# Exploring a nanobody interface with Ribonuclease H

The target is Ribonuclease H: MKKIYDIFVDGSSLGNPGAAGGGFIIKNTQGEVLIEKSIPFGIKTNNEAEYMALIEALQYAQNNGIRRIRIFTDSELMYRQLGGKYKVKAPNLKLLYNYTLTLLKRFEKWDIIHIHRNLNKDADRLAKQAAMEVKK

The starting nanobody, numbered sequentially along its chain, is: QVQLVESGGGLVRTGGSLRLSCAASGSSSDYPNMKWYRQAPGLQREWIATIWVGGMINYASSVEGRFTGSRENEETVYLYLNNLEPEDTAVYYCEVFSVESGRTYWGQGTQVTVSS

Modelled complex:
Amino acid sequence: MKKIYDIFVDGSSLGNPGAAGGGFIIKNTQGEVLIEKSIPFGIKTNNEAEYMALIEALQYAQNNGIRRIRIFTDSELMYRQLGGKYKVKAPNLKLLYNYTLTLLKRFEKWDIIHIHRNLNKDADRLAKQAAMEVKK
Amino acid sequence: QVQLVESGGGLVRTGGSLRLSCAASGSSSDYPNMKWYRQAPGLQREWIATIWVGGMINYASSVEGRFTGSRENEETVYLYLNNLEPEDTAVYYCEVFSVESGRTYWGQGTQVTVSS
């Protein structure tokens, strides 16, 4: 039976742009946490931090042989953009978006799911923690 | 498949500066984010900088304001180390993620030694 891993991601910025960080959590099929990461991004926009957090998670997943994933995000913009429903206009964001698509092509199966912010609290905490480290 | 060569290390006195370089080669010339790490004797490898696609850069708090990254081209990045202190003594490593292989590659490292 092929395993599907759940990836929760969030980006946070204290201002837009502002001190930014990302967080991700990867869970196995039983809901057990395999890894949590909190990553500072320096001064970035909210949307840049969201994509950067996802990129870090996808690279981690591929390095660890994870080939089938579901991505959970509270970013409606990223959800719509990666689902092909919305165009990416900002130049820096377009570069991150295109790189994200290139990474996603390496997975056997991927899906993206938009969730309410209160269902993404752990990833949000990791992102905010990293953003606060940038501010120091 | 991907070879990374770091260079520019050496012996320098406290307060000195060095420029490290990392050159990647292999089947792909597109490395949208390249990272610098360092490892001091007896310690774990420490992330210090990421150079993102589009030229965006972020630093670990321990080196921000003293170290500056830059990107020369698709395959080459630099790390400028300023105001070096003895605690900056470490082997400095470059790291890339290859989309083609789905794997991370490391260079062999370049030694930086800061004398008091």
């Amino acid at each position: 039976m092929k395993k599907i891993y759940d990836i929760f991601v969030d980006g946070s910025s204290l201002g837009n742009p502002g001190a930014a960080g990302g967080g991700f959590i990867i869970k196995n099929t039983q809901g057990e946490v395999l890894i949590e990461k909190s990553i500072p991004f320096g001064i970035k926009t909210n949307n840049e931090a969201e994509y950067m957090a996802l990129i870090e998670a996808l690279q981690y997943a591929q390095n660890n042989g994870i080939r089938r994933i579901r991505i959970f995000t509270d970013s409606e913009l990223m959800y719509r953009q990666l689902g092909g429903k919305y165009k990416v206009k900002a130049p820096n964001l377009k570069l991150l978006y295109n790189y994200t698509l290139t990474l996603l092509k390496r997975f056997e199966k991927w899906d993206i799911i938009h969730i309410h912010r209160n269902l993404n609290k752990d990833a949000d905490r990791l992102a905010k923690q990293a953003a606060m480290e940038v501010k120091k | 498949q991907v070879q990374l060569v770091e260079s520019g290390g050496g012996l320098v006195r406290t307060g000195g500066s060095l420029r490290l370089s990392c050159a990647a080669s292999g089947s792909s010339s597109d490395y949208p984010n390249m990272k610098w790490y360092r490892q001091a004797p007896g310690l774990q490898r420490e992330w210090i900088a990421t150079i993102w696609v589009g030229g965006m850069i972020n630093y670990a708090s321990s080196v921000e304001g003293r170290f500056t990254g830059s990107r020369e081209n698709e395959e080459t990045v630099y790390l400028y180390l300023n105001n070096l202190e003895p605690e900056d003594t470490a082997v400095y490593y470059c790291e890339v993620f290859s989309v083609e292989s789905g794997r991370t590659y490391w260079g062999q490292g370049t030694q930086v030694t800061v004398s008091s």

All structures and effects described here come from computational predictions of the interface, not from measurements.

## 1. Val53→Phe

The binder's Val53, in CDR2, rests against the target's Leu95. With phenylalanine in its place, predicted affinity falls sharply.

The ring only grazes Leu95, and the binder loses hydrogen bonds from Asn33 and Asn58, along with Phe97's contact with target Asn63. The bulkier side chain may push the nanobody out of position.

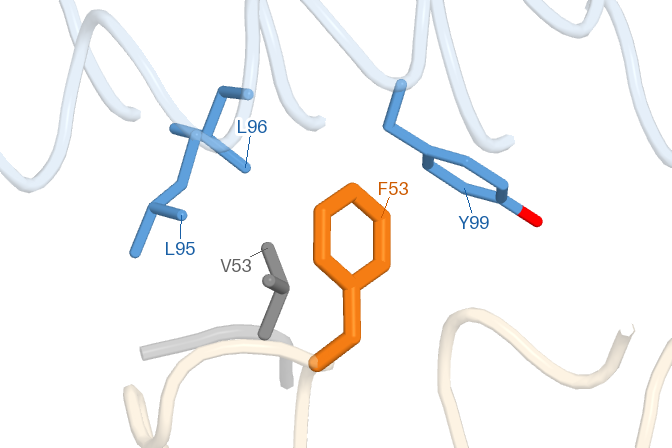
Val53→Phe, with the old side chain in gray, the new one in orange, and target Leu95, Leu96 and Tyr99 in blue. Each close-up shows one of several predicted models, with close polar atoms joined by dashes; the description keeps to bonds found in a majority of the models.

## 2. Gly102→Glu

In the binder's CDR3, Gly102 brushes the target's Gln62 and Asn63. Glutamate here is predicted to impair binding severely.

The candidate cannot be placed reliably on the target, so there are no contacts to explain the loss.

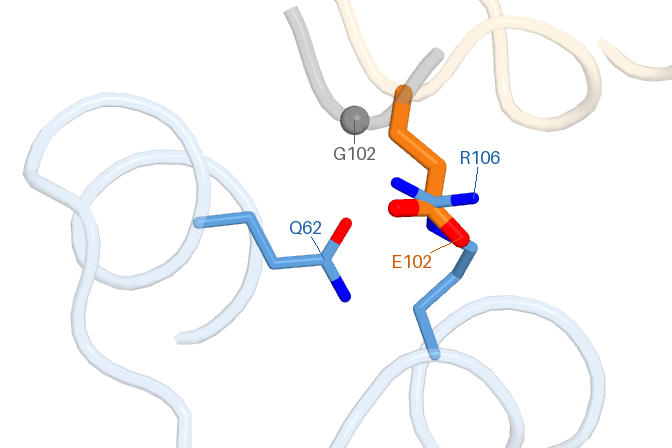
Gly102→Glu, overlaid on the earlier design's pose, with target Gln62 and Arg106.

## 3. Phe97→Tyr

The binder's Phe97, also in CDR3, lies against target Gln59, Gln62, Asn63 and Leu103. Tyrosine adds a hydroxyl to its ring, and the predicted effect is strongly negative.

Tyr97 keeps those neighbors except Asn63, while binder Met56 loses contact with target Met52. The hydroxyl gains no hydrogen bond to the target, so it may be shedding water without compensation.

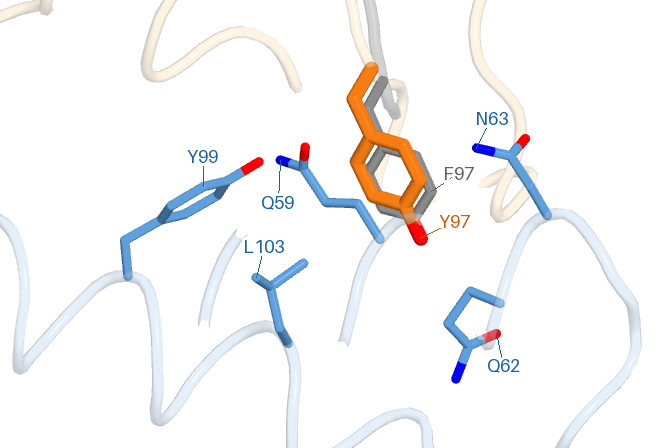
Phe97→Tyr among target Gln59, Gln62, Asn63, Tyr99 and Leu103.

## 4. Pro32→Thr, Phe97→Ile and Arg103→Gln

The binder's Pro32, in CDR1, sits against target Tyr99. In CDR3, Phe97 covers the patch just described, and Arg103 skims target Asn63. Predicted binding is much weaker with these changes together.

No dependable pose emerges. Losing the broad aromatic face of Phe97 is a plausible cause, but the changes cannot be separated.

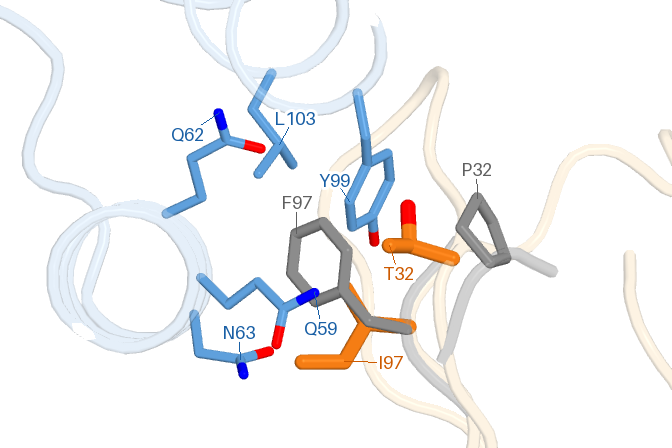
Phe97→Ile and Pro32→Thr, overlaid on the earlier design's pose, with target Gln59, Gln62, Asn63, Tyr99 and Leu103.

## 5. Asn33→Lys

Asn33, in the binder's CDR1, hydrogen-bonds to target Gln59. Lysine brings length and a positive charge, and predicted affinity falls steeply.

Lys33 keeps that bond and adds a salt bridge to target Glu56. Elsewhere, binder Val53 reaches target Tyr99, while binder Met56 leaves target Met52. These contacts do not readily explain so large a loss, and they show that a new salt bridge guarantees nothing.

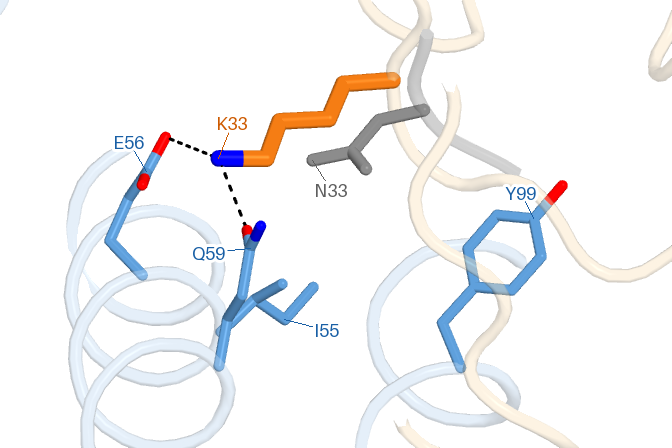
Asn33→Lys with target Ile55, Glu56, Gln59 and Tyr99.

## 6. Lys35→Gly, Glu100→Asp and Ser101→Thr

The binder's Lys35, in CDR1, forms a salt bridge with target Glu56. In CDR3, the backbone of Glu100 hydrogen-bonds to target Arg106, which Ser101 lightly contacts. The combination has a large negative predicted effect.

Where this candidate sits is uncertain. Glycine cannot form the salt bridge, which makes that change a suspect, although the others may contribute.

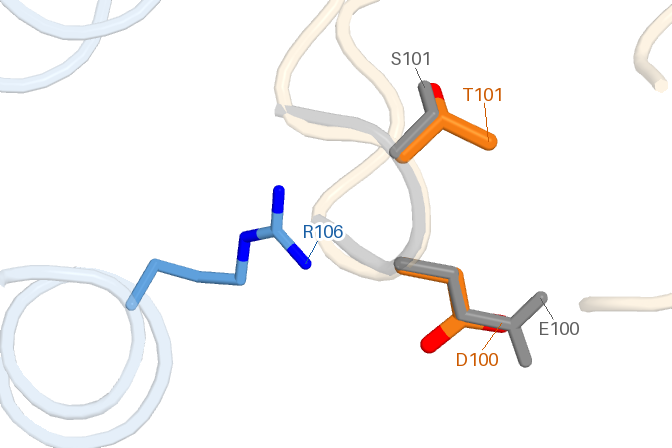
Glu100→Asp and Ser101→Thr, overlaid on the earlier design's pose, with target Arg106.

## 7. Gly102→Pro

The running best is still the starting nanobody, whose Gly102 makes only glancing contact with target Gln62 and Asn63. Proline is predicted to improve binding, and this candidate becomes the running best.

Pro102 settles against Gln62. Its ring supplies a compact packing surface and restricts the backbone, which may hold CDR3 in a suitable shape as glutamate could not.

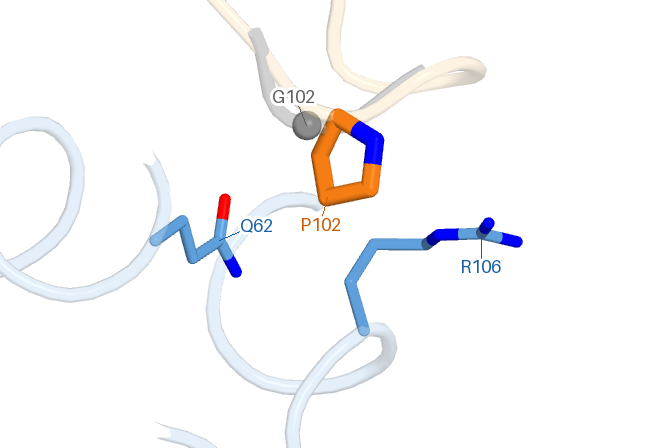
Gly102→Pro beside target Gln62 and Arg106.

## 8. Gly54→Met, Pro102→Leu and Thr104→Ser

The binder's Gly54, in CDR2, just reaches target Asn92 and Leu95. In CDR3, Pro102 meets target Gln62, and Thr104 hydrogen-bonds to target Asn63. Predicted binding is weaker than for the running best, so these changes are dropped.

Met54 now contacts Leu95, Leu102 spans target Gln62 and Arg106, and Ser104 preserves the bonds to Asn63. However, binder Glu100 loses its backbone bond to Arg106, and binder Met56 parts from target Met52. Those losses may outweigh the added packing, though no single change can be blamed.

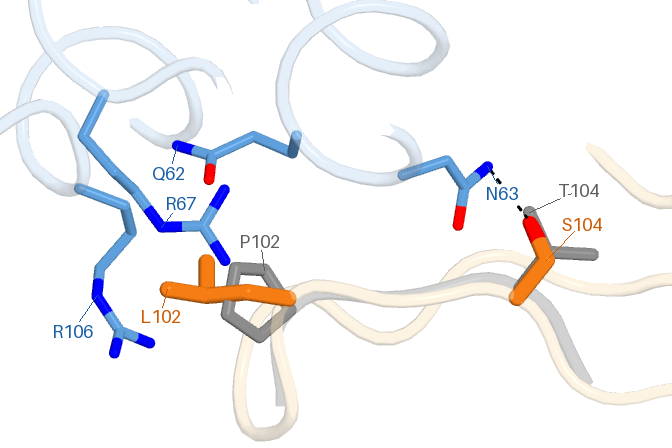
Pro102→Leu and Thr104→Ser with target Gln62, Asn63, Arg67 and Arg106.

## 9. Asn58→Ser

Asn58, in the binder's CDR2, hydrogen-bonds to the backbone of target Pro40 and leans on target Phe41. Predicted affinity rises with serine, which joins Pro102 in the running best.

Ser58 stays against Phe41 and now bonds to that residue's backbone instead. Binder Trp52 also gains contact with Phe41 while leaving target Leu96. The shorter side chain may let this version of CDR2 fit the target's strand more closely.

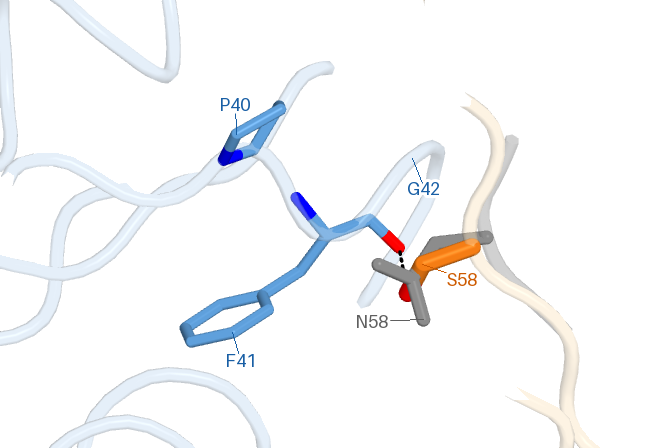
Asn58→Ser beside target Pro40, Phe41 and Gly42.

## 10. Val53→Pro, Gly55→Asp and Ser58→Asn

In the binder's CDR2, Val53 touches target Leu95, Gly55 has no lasting target contact, and Ser58 bonds to the backbone of target Phe41. The predicted effect of changing all three is positive, and the set is carried forward.

Pro53 nestles against target Leu95, Leu96 and Tyr99. Asp55 finds no consistent partner, and Asn58 resumes its bond to the backbone of target Pro40. Broader hydrophobic packing and a stiffer loop could explain the gain, but proline's contribution is not isolated.

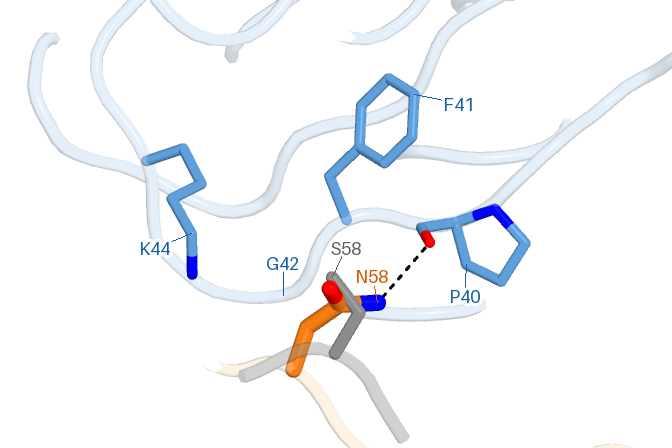
Ser58→Asn with target Pro40, Phe41, Gly42 and Lys44.

## 11. Pro53→Phe

This candidate puts phenylalanine in place of binder Pro53, which contacts target Leu95, Leu96 and Tyr99. Predicted binding becomes far weaker.

Phe53 retains only Leu95. Its neighbors shift too: binder Trp52 trades target Phe41 for Leu96, and binder Met56 trades target Met52 for Lys44. As in candidate 1, the ring seems too large for this site.

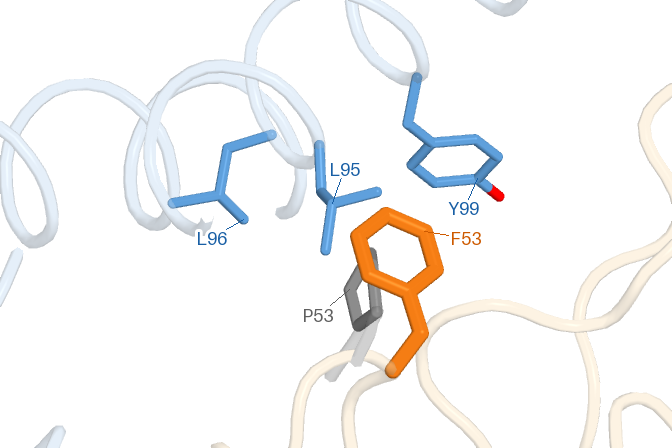
Pro53→Phe beside target Leu95, Leu96 and Tyr99.

## 12. Pro53→Phe, Ile57→Thr and Asn58→Ser

Binder Pro53 occupies the same hydrophobic patch, Ile57 bonds through its backbone to target Lys44, and Asn58 engages target Pro40 and Phe41. Together, the changes are predicted to impair binding, and the running best stands.

Phe53 has no stable hold on the target, and Thr57 loses the Lys44 bond, merely skimming the strand. Ser58 keeps asparagine's contacts, so positions 53 and 57 are the likelier causes.

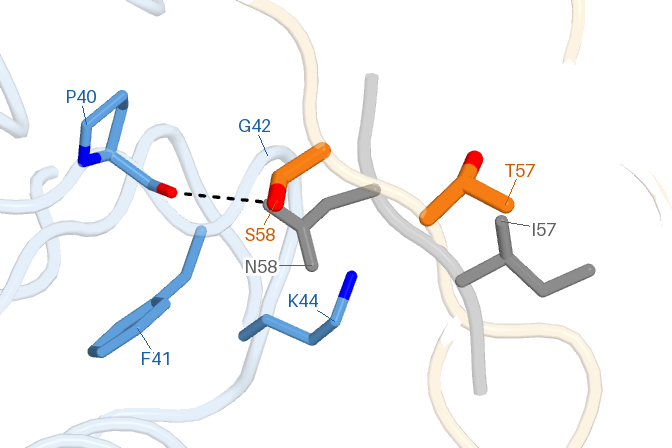
Asn58→Ser and Ile57→Thr with target Pro40, Phe41, Gly42 and Lys44.

## 13. Asn58→Tyr

Tyrosine replaces binder Asn58, which bonds to the backbone of target Pro40 and rests on target Phe41. Predicted affinity falls.

Tyr58 contacts target Phe41 and Met52 but makes no backbone bond. Among other shifts, binder Trp52 loses those same partners, suggesting that the new ring competes with it for space.

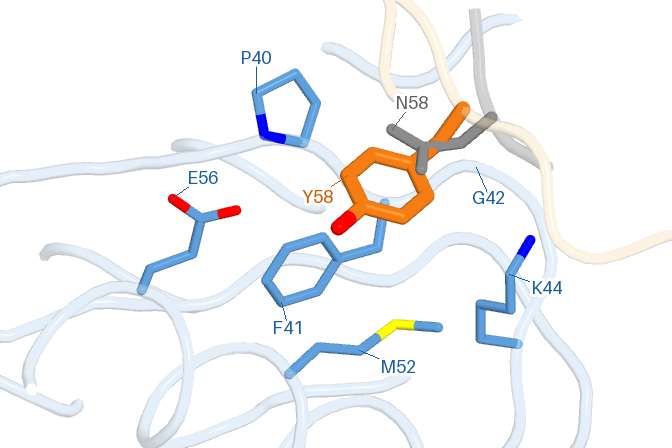
Asn58→Tyr with target Pro40, Phe41, Gly42, Lys44, Met52 and Glu56.

## 14. Trp52→Tyr

The binder's Trp52, in CDR2, spreads across target Phe41, Met52, Ile55 and Glu56. With tyrosine, the predicted effect is heavily negative.

Tyr52 touches target Met52 and Leu96 and hydrogen-bonds to Glu56, but gives up Phe41 and Ile55. Binder Asn58 switches its bond from target Pro40 to Lys44. The new polar contacts apparently cannot replace tryptophan's larger surface.

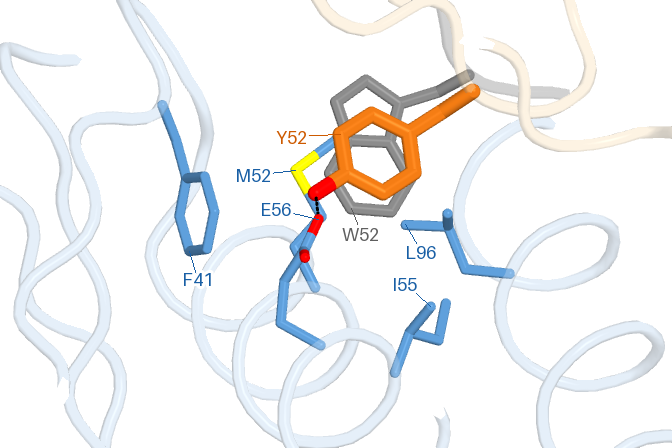
Trp52→Tyr among target Phe41, Met52, Ile55, Glu56 and Leu96.

## 15. Asn58→Ser

Binder Asn58, bonded to the backbone of target Pro40, again becomes serine, now alongside Pro53 and Asp55. Predicted affinity is essentially unchanged, and the running best keeps asparagine.

Ser58 lies against target Phe41 and bonds to its backbone, as in candidate 9. Binder Trp52 already reaches Phe41 here, perhaps leaving serine little to add. This also suggests that candidate 10 owes its gain to Pro53, Asp55 or both.

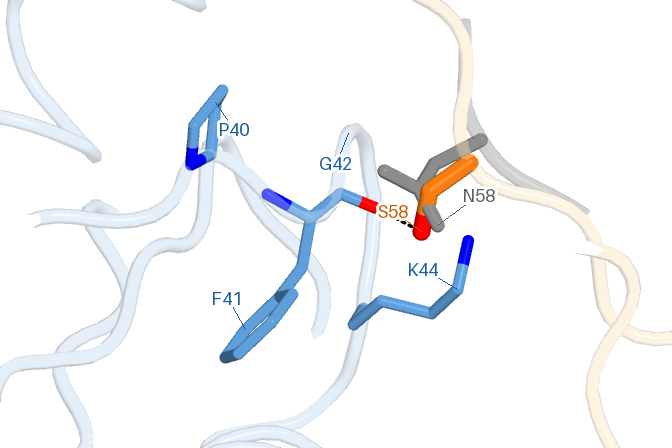
Asn58→Ser with target Pro40, Phe41, Gly42 and Lys44.

## The final design and what the target favors

The overall best is candidate 10: QVQLVESGGGLVRTGGSLRLSCAASGSSSDYPNMKWYRQAPGLQREWIATIWPGDMINYASSVEGRFTGSRENEETVYLYLNNLEPEDTAVYYCEVFSVESPRTYWGQGTQVTVSS

It differs from the start by Val53→Pro, Gly55→Asp and Gly102→Pro. Its predicted binding is much stronger, and its interface is modelled with confidence.

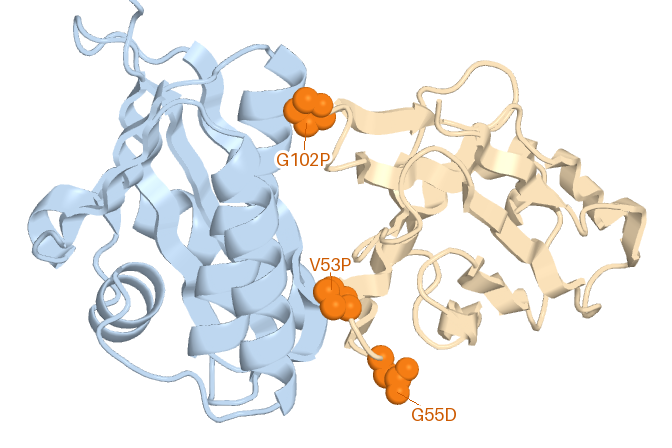
The final complex, with the target in pale blue, the binder in pale orange, and side chains that differ from the start as orange spheres.

The predictions favor aromatic anchors on the binder: tryptophan at 52, bridging target Phe41 and the helix bearing Met52 and Ile55, and phenylalanine at 97, against target Gln59, Gln62, Asn63 and Leu103. They also favor compact, rigid proline at binder positions 53 and 102, and a small polar residue at 58, asparagine or serine, that can bond to the target's strand backbone.

The best design retains a polar network around these residues, linking binder Asn33 to target Gln59 and Tyr99, binder Lys35 to target Glu56, and binder Thr104 to target Asn63. Its backbone also bonds to target Lys44 and Arg106.

On the binder, the predictions argue against tyrosine at either anchor, bulky aromatic rings at 53 or 58, lysine at 33 and glutamate at 102. Extra contacts often fail to pay when they come at the expense of the existing fit.